Our target is a polyketide cyclase / dehydrase and lipid transport protein from Curtobacterium; the sequence shown may be one domain of it.

Target sequence: MVSSVIDVSGWQMKVQWAARQQSADEIADLASQSRDRFVRAFPEFEGAWKVSSEVGSVDYRDSGAPELVRSSVLRVDGEPDPARGVSFLLLSPVVDGTYAAIRVRAGATHQTRRVAPNSVSVDFSSEEFGEPVTQSTSDPSFEAFVDLAKSLQVLWEAEGIKVADRAPED

The first baseline was a minibinder of 85 residues: SEKEKEKVKLAIKDVKLAIEDHIHESEQKVFKKIADKIGEDDSLTLEQKLKKLKKKFRERAGNDFVLRAMVRILAMDIDDVLAAS

In silico complex, binder last:
């Protein structure tokens, strides 16, 4: 079987839902399952995932995930605003200069924008600015990315889904 | 026109809320200033403003690996703001 290298820089997905009370334990469980489903679809990214913070990236561990979620309550002008829910970014291992990002925005019970307040999104980027965003795989397809998005839609019980292969923007 | 100015005000408000949702607290003031400056540029249509915001935010993130990831997700929300406008 011949491996191919494909450009994933334009692959973007988002599942989204209306205001919904979700506990930190529920969000942590669903976030860990989201990472697991991503890795099932893209097994080259198996390994130590990280969560971002202003002081650096720290390891994302399932056993500590509920506390991470509790500490990720959104802040407005330095004050926690639990009605806006939590927000955190999961980063995959870097594989040949490429990584995936899963952003979780969940547990928002108040809609403060004209768009849905809760979402999970996934995309790919390069570790170094300007480098190719590619993936080497023996079974490549955008359809696998679409199937992952549908799986995440079911997992989060999301009313909305968007999946795109966007042209690069300058 | 007053209707167009009101659309811009609502869109910039939505962008600022999206900045609060996705960008590290330490960078939020800078991102909000960029949003205000572009929002006040009467030479641009709303669509042009939102596209320019995505570009300026990418430039601000530059070599910051984590901030680049946050900006890509913010850009998705900016697309939703345009669609809602």
């Amino acid at each position: 079987m011949v491996s191919s290298v494909i450009d994933v820089s334009g692959w973007q997905m988002k599942v989204q839902w209306a205001a919904r009370q979700q506990s930190a334990d529920e969000i942590a469980d669903l976030a860990s399952q989201s990472r697991d489903r991503f890795v099932r679809a893209f097994p080259e990214f198996e390994g130590a995932w990280k969560v971002s913070s202003e002081v650096g990236s720290v390891d994302y561990r399932d056993s500590g995930a509920p506390e991470l979620v509790r500490s990720s309550v959104l802040r407005v002008d330095g004050e926690p605003d639990p009605a806006r829910g939590v927000s955190f970014l999961l980063l995959s291992p870097v594989v040949d200069g490429t990584y995936a990002a899963i952003r979780v925005r969940a547990g928002a019970t108040h809609q403060t924008r004209r768009v849905a307040p809760n979402s999970v999104s996934v995309d790919f980027s390069s570790e170094e600015f300007g480098e190719p965003v590619t993936q080497s795989t023996s079974d490549p397809s955008f359809e696998a990315f679409v199937d992952l998005a549908k799986s995440l839609q079911v997992l989060w019980e999301a009313e909305g889904i968007k999946v795109a292969d966007r042209a690069p923007e300058d | 026109s007053e209707k167009e100015k009101e659309k811009v005000k609502l869109a910039i408000k939505d962008v600022k809320l999206a900045i609060e949702d996705h960008i590290h607290e330490s960078e939020q003031k800078v991102f909000k200033k960029i949003a205000d400056k572009i929002g006040e540029d009467d030479s641009l249509t709303l669509e042009q403003k939102l596209k320019k915001l995505k570009k300026k935010f990418r430039e601000r993130a530059g070599n910051d690996f984590v901030l680049r990831a946050m900006v890509r997700i913010l850009a998705m929300d900016i697309d939703d703001v345009l669609a809602a406008s």

No laboratory binding data support anything that follows: the structures and the outcomes alike were computed, not measured.

## Arg72Ile

We began on the binder's helix 4, where Arg72 made a salt bridge with the target's Asp123, packed against Asp123 and Ser125, and hydrogen-bonded to Tyr99 and Ser125. The mutation replaced that long, charged side chain with a branched, greasy one.

The Arg72Ile variant's affinity for the target was estimated to be lower than that of the baseline, so Arg72 stayed. In the model, Ile72 still packed against Asp123, but the salt bridge and hydrogen bonds were gone. A few new contacts formed nearby, including Phe65 against the target's Val94. The likely reason for the drop is that isoleucine has no charge to offer an aspartate.

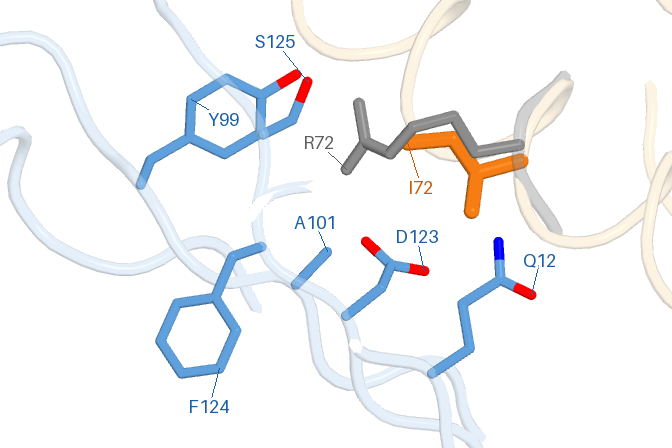
Close-up of Arg72Ile in gray (old side chain) and orange (new), with target residues Gln12, Tyr99, Ala101, Asp123, Phe124 and Ser125 in blue. Throughout, dashed lines are the polar contacts of just the one model drawn; the text follows the consensus of the predictions, so the two can differ.

## Phe65Tyr

Also on helix 4, Phe65 packed against the target's Tyr99 and Glu127, while its backbone hydrogen-bonded to Tyr99. The mutation to tyrosine kept the aromatic ring and added a hydroxyl.

Following Phe65Tyr, this binder was predicted to bind the target more tightly than the baseline, and the mutation was carried forward. Tyr65 kept the backbone hydrogen bond and the packing on Tyr99, though its packing on Glu127 was no longer seen. Elsewhere, the binder's His22 now packed against Arg105. No new hydrogen bond from the hydroxyl appeared, so the contacts don't really explain the gain. At most, a more polar ring may suit this partly polar surroundings.

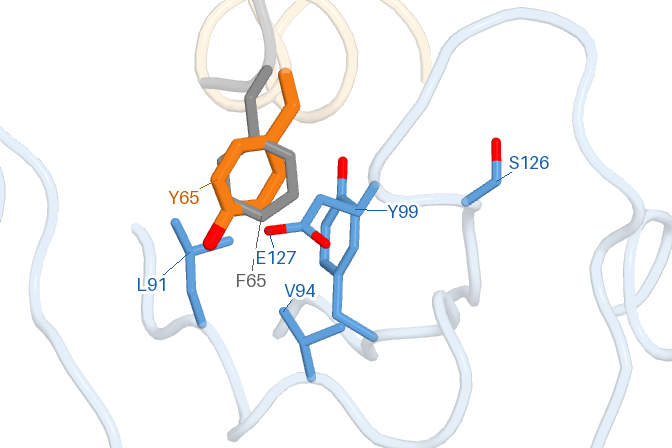
Close-up of Phe65Tyr, with target residues Leu91, Val94, Tyr99, Ser126 and Glu127.

## Ile73Glu

Next to Arg72 on helix 4, Ile73 packed against the target's Arg103. The mutation put a negative charge there, in a neighborhood that also holds Lys14 and Arg105.

Versus the baseline, the Ile73Glu variant was probably the weaker binder, by computation, and Ile73 was retained. That is a puzzle on paper, because Glu73 was modelled in salt bridges with Lys14 and Arg105 and in a hydrogen bond to Ser121. What it lost was the packing on Arg103. The contacts alone don't account for the result; perhaps burying a charged side chain here cost more than its new partners repaid.

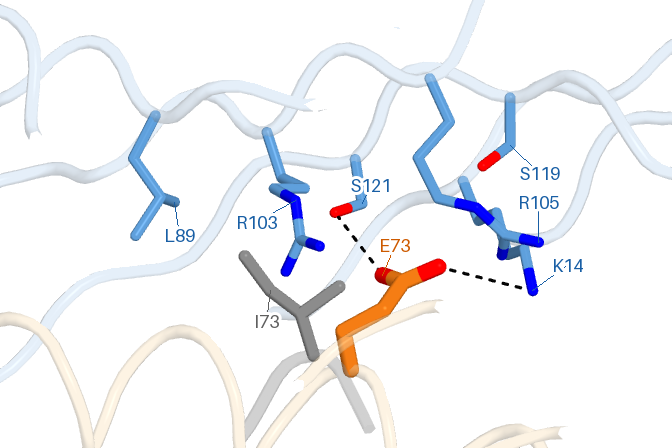
Close-up of Ile73Glu, with target residues Lys14, Leu89, Arg103, Arg105, Ser119 and Ser121.

## Val81Ile

Val81 sat near the end of helix 4, only grazing the target's Arg114 and Val115. The mutation to isoleucine added a little greasy bulk and changed nothing about charge.

The Val81Ile variant's affinity for the target was estimated to be close to that of the baseline, which remained unchanged. Ile81 made just a slight contact with Arg114. A small change in size at a position with so little contact would be expected to matter little.

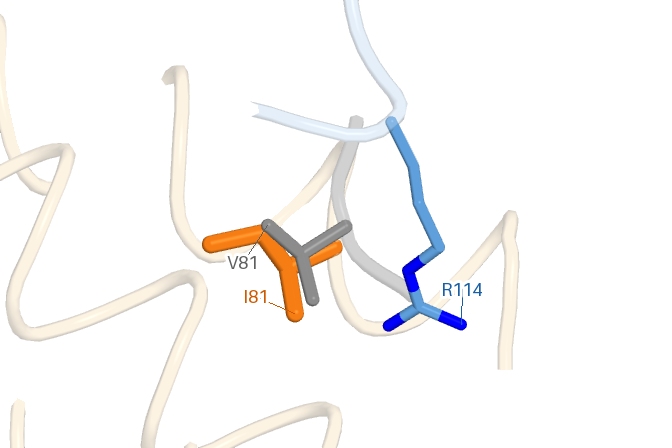
Close-up of Val81Ile, with target residue Arg114.

## Asp14Tyr

On helix 1, Asp14 packed against the target's Arg114 and formed a salt bridge with it. The mutation exchanged this small acid for a large, neutral aromatic.

Following Asp14Tyr, this binder was predicted to bind the target far less tightly, and Asp14 was kept. The model could not place Tyr14 with any confidence, so we can't describe what the new ring touched. The likely loss is simpler: tyrosine doesn't carry the negative charge that had paired with Arg114.

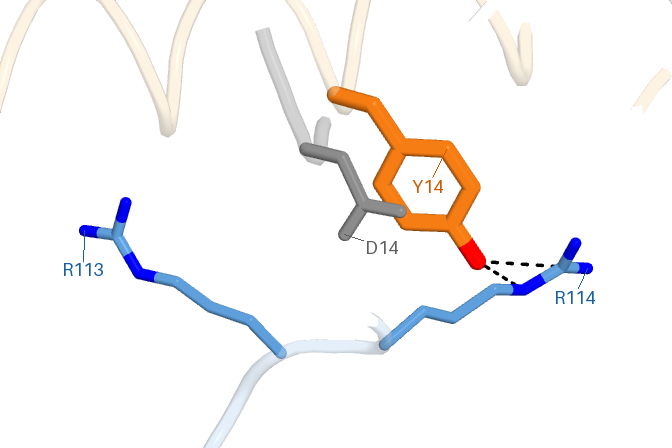
Close-up of Asp14Tyr, with target residues Arg113 and Arg114.

## His22Gln with Leu53Ile

Two mutations arrived together here. On helix 1, His22 packed against the target's Arg103 and Arg105, hydrogen-bonded to Arg105, and made a backbone hydrogen bond to Arg103. On helix 3, Leu53 had no lasting contact with the target. They became glutamine and isoleucine.

Versus the baseline, the double variant was probably much the stronger binder, again by prediction, and both mutations were carried forward. Gln22 kept the backbone hydrogen bond and the packing on both arginines, but not the side-chain hydrogen bond to Arg105. Ile53 still had no steady contact. Asp21 lost a salt bridge with Arg113, and Asp80 its packing on Val115. So the visible contacts don't explain such a large gain, and with two mutations made at once, neither can be given the credit. One possibility is that a neutral, polar glutamine sits comfortably between two arginines.

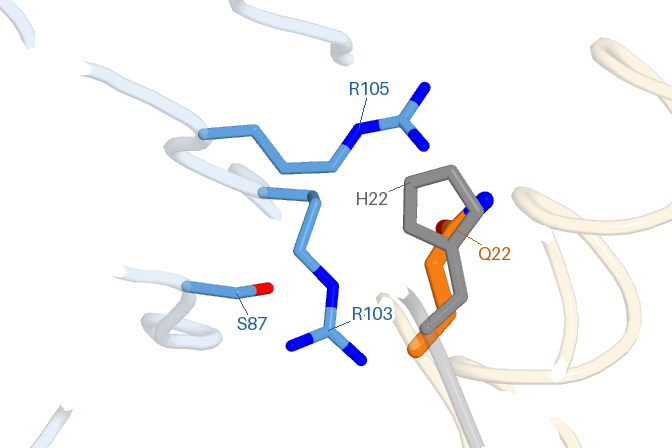
Close-up of His22Gln, with target residues Ser87, Arg103 and Arg105.

## Asp14Glu with Ala84Arg

This pair returned to Asp14, which still had its salt bridge with Arg114 and packed against Arg114 and Val115. Glutamate kept the charge but lengthened the side chain. At the far end of helix 4, Ala84, which just brushed Arg114, became arginine.

The double variant's affinity for the target was estimated to be far lower than that of the baseline, so neither mutation was kept. Glu14 had no steady contact with the target, and Arg84 only grazed Val115. The hydrogen bond from Ser85 to Arg114 also vanished, although Asp21 regained a salt bridge with Arg113. The two effects can't be separated, but adding a positive charge near Arg114 plausibly did not help.

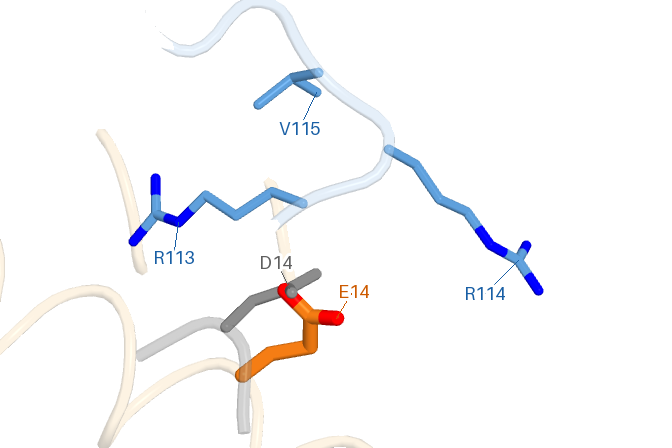
Close-up of Asp14Glu, with target residues Arg113, Arg114 and Val115.

## Met76Trp

Met76, on helix 4, packed against the target's Gln12 and Lys14. The mutation swapped a flexible, slender side chain for the largest aromatic one.

Following Met76Trp, this binder was predicted to bind the target far less tightly, and the methionine stayed. Yet Trp76 touched more of the target, packing on Gln12, Met13, Lys14, Lys162 and Arg166. Meanwhile, Gln22 lost its packing on Arg103. More contact did not mean a better prediction, and the contacts themselves don't say why; the sheer size of tryptophan may have been hard to accommodate.

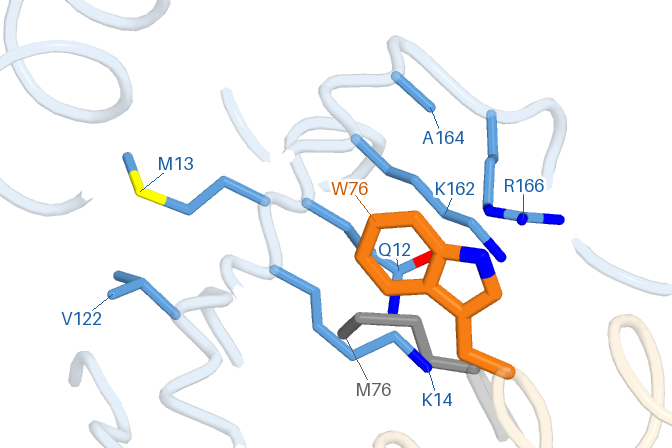
Close-up of Met76Trp, with target residues Gln12, Met13, Lys14, Val122, Lys162, Ala164 and Arg166.

## Glu20Lys

Back on helix 1, Glu20 formed a salt bridge with the target's Arg84. The mutation reversed its charge.

Versus the baseline, the Glu20Lys variant was probably much the weaker binder, as modelled, and Glu20 was retained. Lys20 packed against Arg84, but with like charges close together. Neighbors suffered too: Asp21 lost its backbone hydrogen bond to Ser87 and its packing on Arg105. Repulsion in place of attraction is the likely reason.

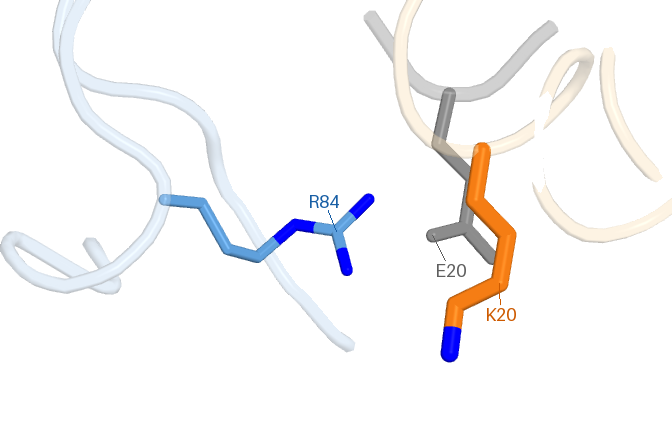
Close-up of Glu20Lys, with target residue Arg84.

## Arg72Leu

Here Arg72 came up again, still in its salt bridge with Asp123, packing on Asp123 and Ser125, with its side chain hydrogen-bonded to the backbone of Ser9 and Phe124. Leucine is similar in bulk to the isoleucine tried before, and just as uncharged.

The Arg72Leu variant's affinity for the target was estimated to be far lower than that of the baseline, and the arginine stayed. Leu72 packed only on Ser125, and His24 lost its packing on Ser53. As with isoleucine, the likely cause is the missing positive charge opposite Asp123.

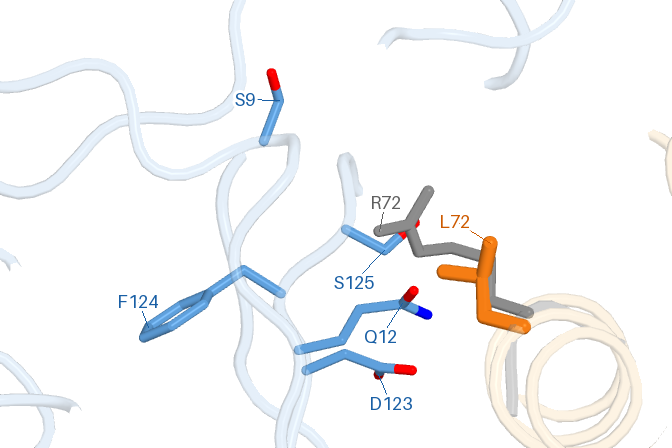
Close-up of Arg72Leu, with target residues Ser9, Gln12, Asp123, Phe124 and Ser125.

## Leu17Ile

Leu17, on helix 1, packed against the target's Thr112. Isoleucine has the same size and greasiness, with its branch closer to the backbone.

Following Leu17Ile, this binder was predicted to bind the target far less tightly, so Leu17 stayed. Ile17 packed against Arg113 instead of Thr112, a modest shift that hardly explains so large a drop. The spot may simply be sensitive to side-chain shape.

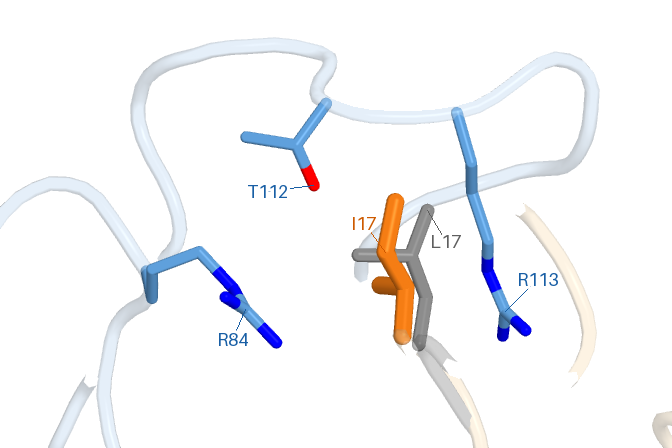
Close-up of Leu17Ile, with target residues Arg84, Thr112 and Arg113.

## His24Ser with Ser85Asn

Two loop positions changed together. His24 packed against the target's Ser53 and Glu54, and Ser85 hydrogen-bonded to Arg114. They became serine and asparagine.

Versus the baseline, the double variant was probably much the weaker binder, according to the prediction, and neither mutation was kept. Asn85 preserved the hydrogen bond to Arg114, while Ser24 barely met Glu54. Ser26 also lost its hydrogen bonds to Glu54. The smaller side chain at 24 may have given up useful surface, but the pair was never split.

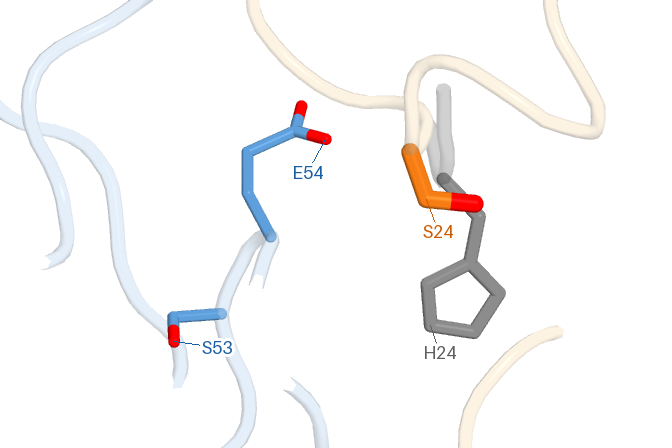
Close-up of His24Ser, with target residues Ser53 and Glu54.

## Asp80Asn

On helix 4, Asp80 formed salt bridges with the target's Lys14 and Lys162. Asparagine has nearly the same shape but no charge.

The Asp80Asn variant's affinity for the target was estimated to be far lower than that of the baseline, and the aspartate was kept. Asn80 could not be confidently placed. With size almost constant, the lost negative charge between two lysines is the likeliest explanation.

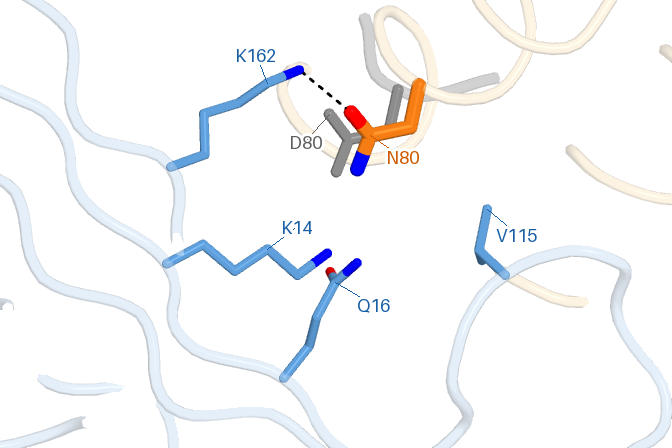
Close-up of Asp80Asn, with target residues Lys14, Gln16, Val115 and Lys162.

## Val66Glu

Val66, on helix 4, packed against the target's Leu91. The mutation replaced it with a longer, charged side chain, close to the target's Ser52 and Ser57.

Following Val66Glu, this binder was predicted to bind the target more tightly, and the mutation was carried forward. Glu66 kept the packing on Leu91 and gained hydrogen bonds to Ser52 and Ser57. Asp21 regained its salt bridge with Arg113, though Asp14 lost its packing on Arg114. The new polar pairings with the serines probably helped.

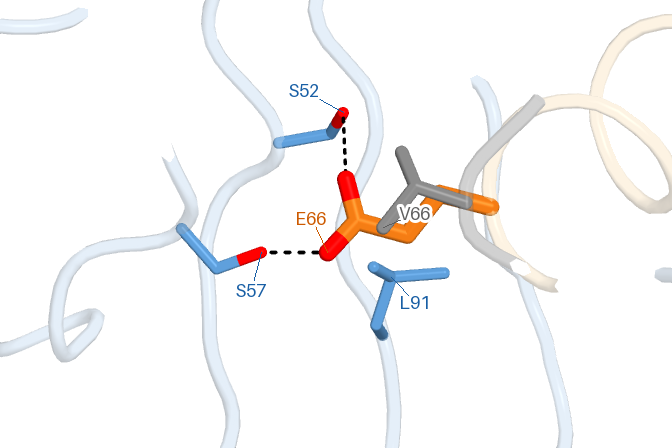
Close-up of Val66Glu, with target residues Ser52, Ser57 and Leu91.

## Arg58Glu

On helix 3, Arg58 touched the target's Pro168 and Glu169 only lightly. The mutation reversed its charge, putting an acid near an acid.

Versus the baseline, the Arg58Glu variant was probably an equally good binder, by computation, and the baseline stayed as it was. Glu58 made only a faint contact with Glu169. Contact this loose probably left the charge little influence.

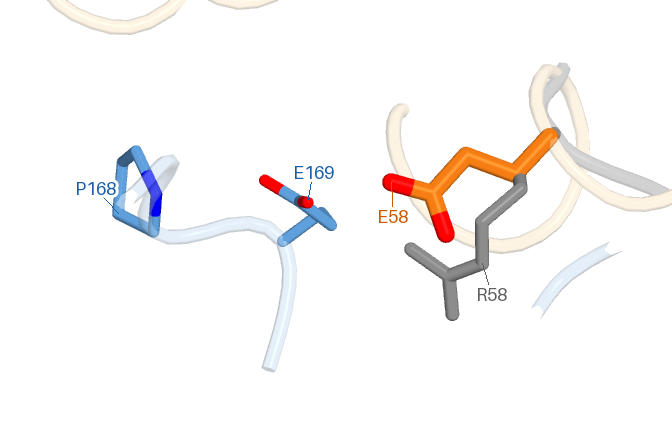
Close-up of Arg58Glu, with target residues Pro168 and Glu169.

## Tyr65Thr with Arg72Gln

This pair changed two helix 4 residues. Tyr65 packed on the target's Tyr99, Glu127 and Phe129, with a backbone hydrogen bond to Tyr99. Arg72 had its salt bridge with Asp123 and side-chain hydrogen bonds to Ser125 and the backbone of Phe124, while its own backbone hydrogen-bonded to Gln12. They became threonine and glutamine.

The double variant's affinity for the target was estimated to be far lower than that of the baseline, and both original residues stayed. Thr65 kept the backbone hydrogen bond but packed only on Tyr99; Gln72 merely skimmed Asp123, Phe124 and Ser125. Losing the ring and losing the charge could each have hurt, and this variant can't apportion the blame.

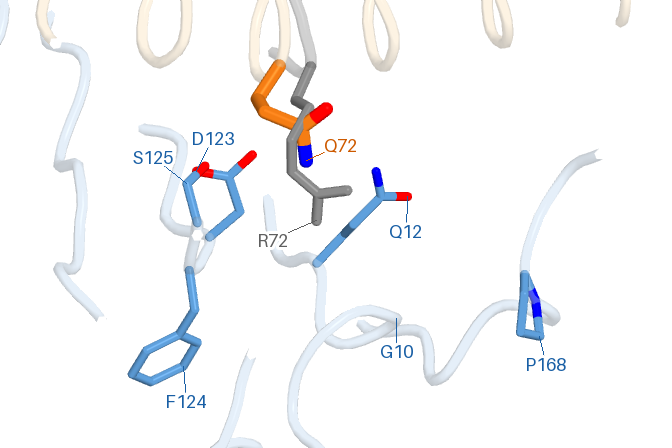
Close-up of Arg72Gln, with target residues Gly10, Gln12, Asp123, Phe124, Ser125 and Pro168.

## Leu17Gly with Glu66Leu

Leu17 packed on the target's Arg113 and made a backbone hydrogen bond to Arg84; Glu66 held its hydrogen bonds to Ser52 and Ser57 and packed on Leu91. Glycine removed one side chain, and leucine removed the other's charge.

Following this double mutation, the binder was predicted to bind the target far less tightly, and neither change was kept. Gly17 and Leu66 both made only passing contacts, and Asp21 lost its packing on Arg105. Lost side-chain contact at both sites is a reasonable suspect, but the shares are unknown.

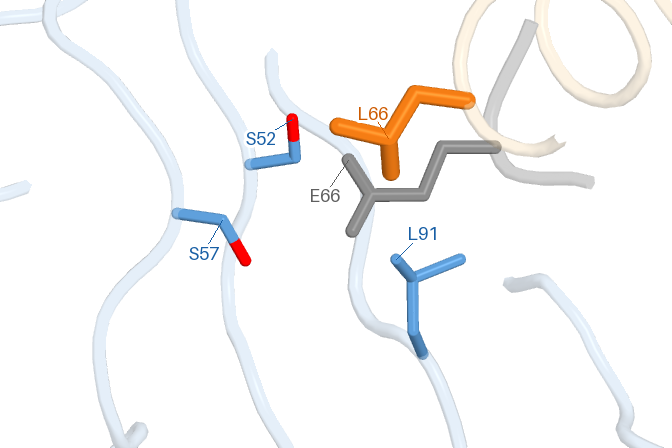
Close-up of Glu66Leu, with target residues Ser52, Ser57 and Leu91.

## Where the design ended up

The overall best was the baseline carrying Phe65Tyr, His22Gln, Leu53Ile and Val66Glu, predicted to bind far more strongly than the starting design: SEKEKEKVKLAIKDVKLAIEDQIHESEQKVFKKIADKIGEDDSLTLEQKLKKIKKKFRERAGNDYELRAMVRILAMDIDDVLAAS

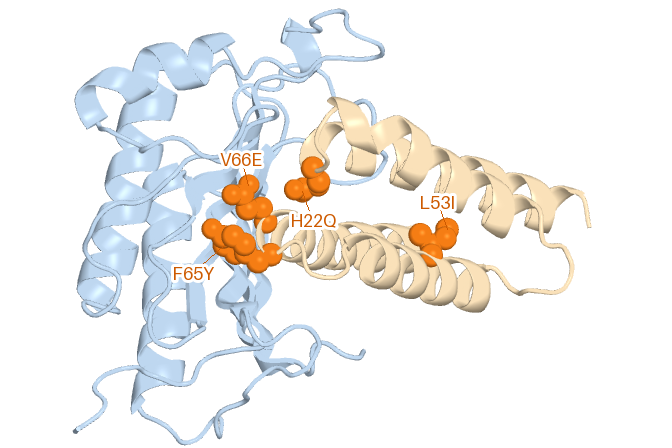
The whole final complex, with the target in pale blue, the binder in pale orange, and the side chains that differ from the start as orange spheres.

## What this target wants

The predictions favor a binder that answers the target's many arginines and lysines with well-placed acids. Glu20 facing Arg84 and Asp80 facing Lys14 and Lys162 had the clearest support. Asp14 facing Arg114 did too, although its glutamate version was tried only alongside Ala84Arg. Asp21 and Asp77 make similar salt bridges in the final model, but were never mutated.

The pattern reverses at position 72, where the target presents Asp123: there the predictions favor arginine, and every neutral replacement fared worse, glutamine only in company. Position 66 favors glutamate, which can reach Ser52 and Ser57 while still packing on Leu91. Position 65 favors tyrosine over phenylalanine; the threonine result was confounded. Leucine at 17, isoleucine at 73 and methionine at 76 outperformed the alternatives tried, while Gln22 has support only together with Ile53. His24 is worth keeping, with the doubt that it was tested only in a pair.

What to avoid, then, is reversing or neutralizing a charge that has a firm partner, and assuming that more contacts mean better predicted binding: Glu73 and Trp76 both gained contacts and ranked lower. Lightly touching positions, such as 58 and 81, tolerated the changes tried and offered little predicted gain.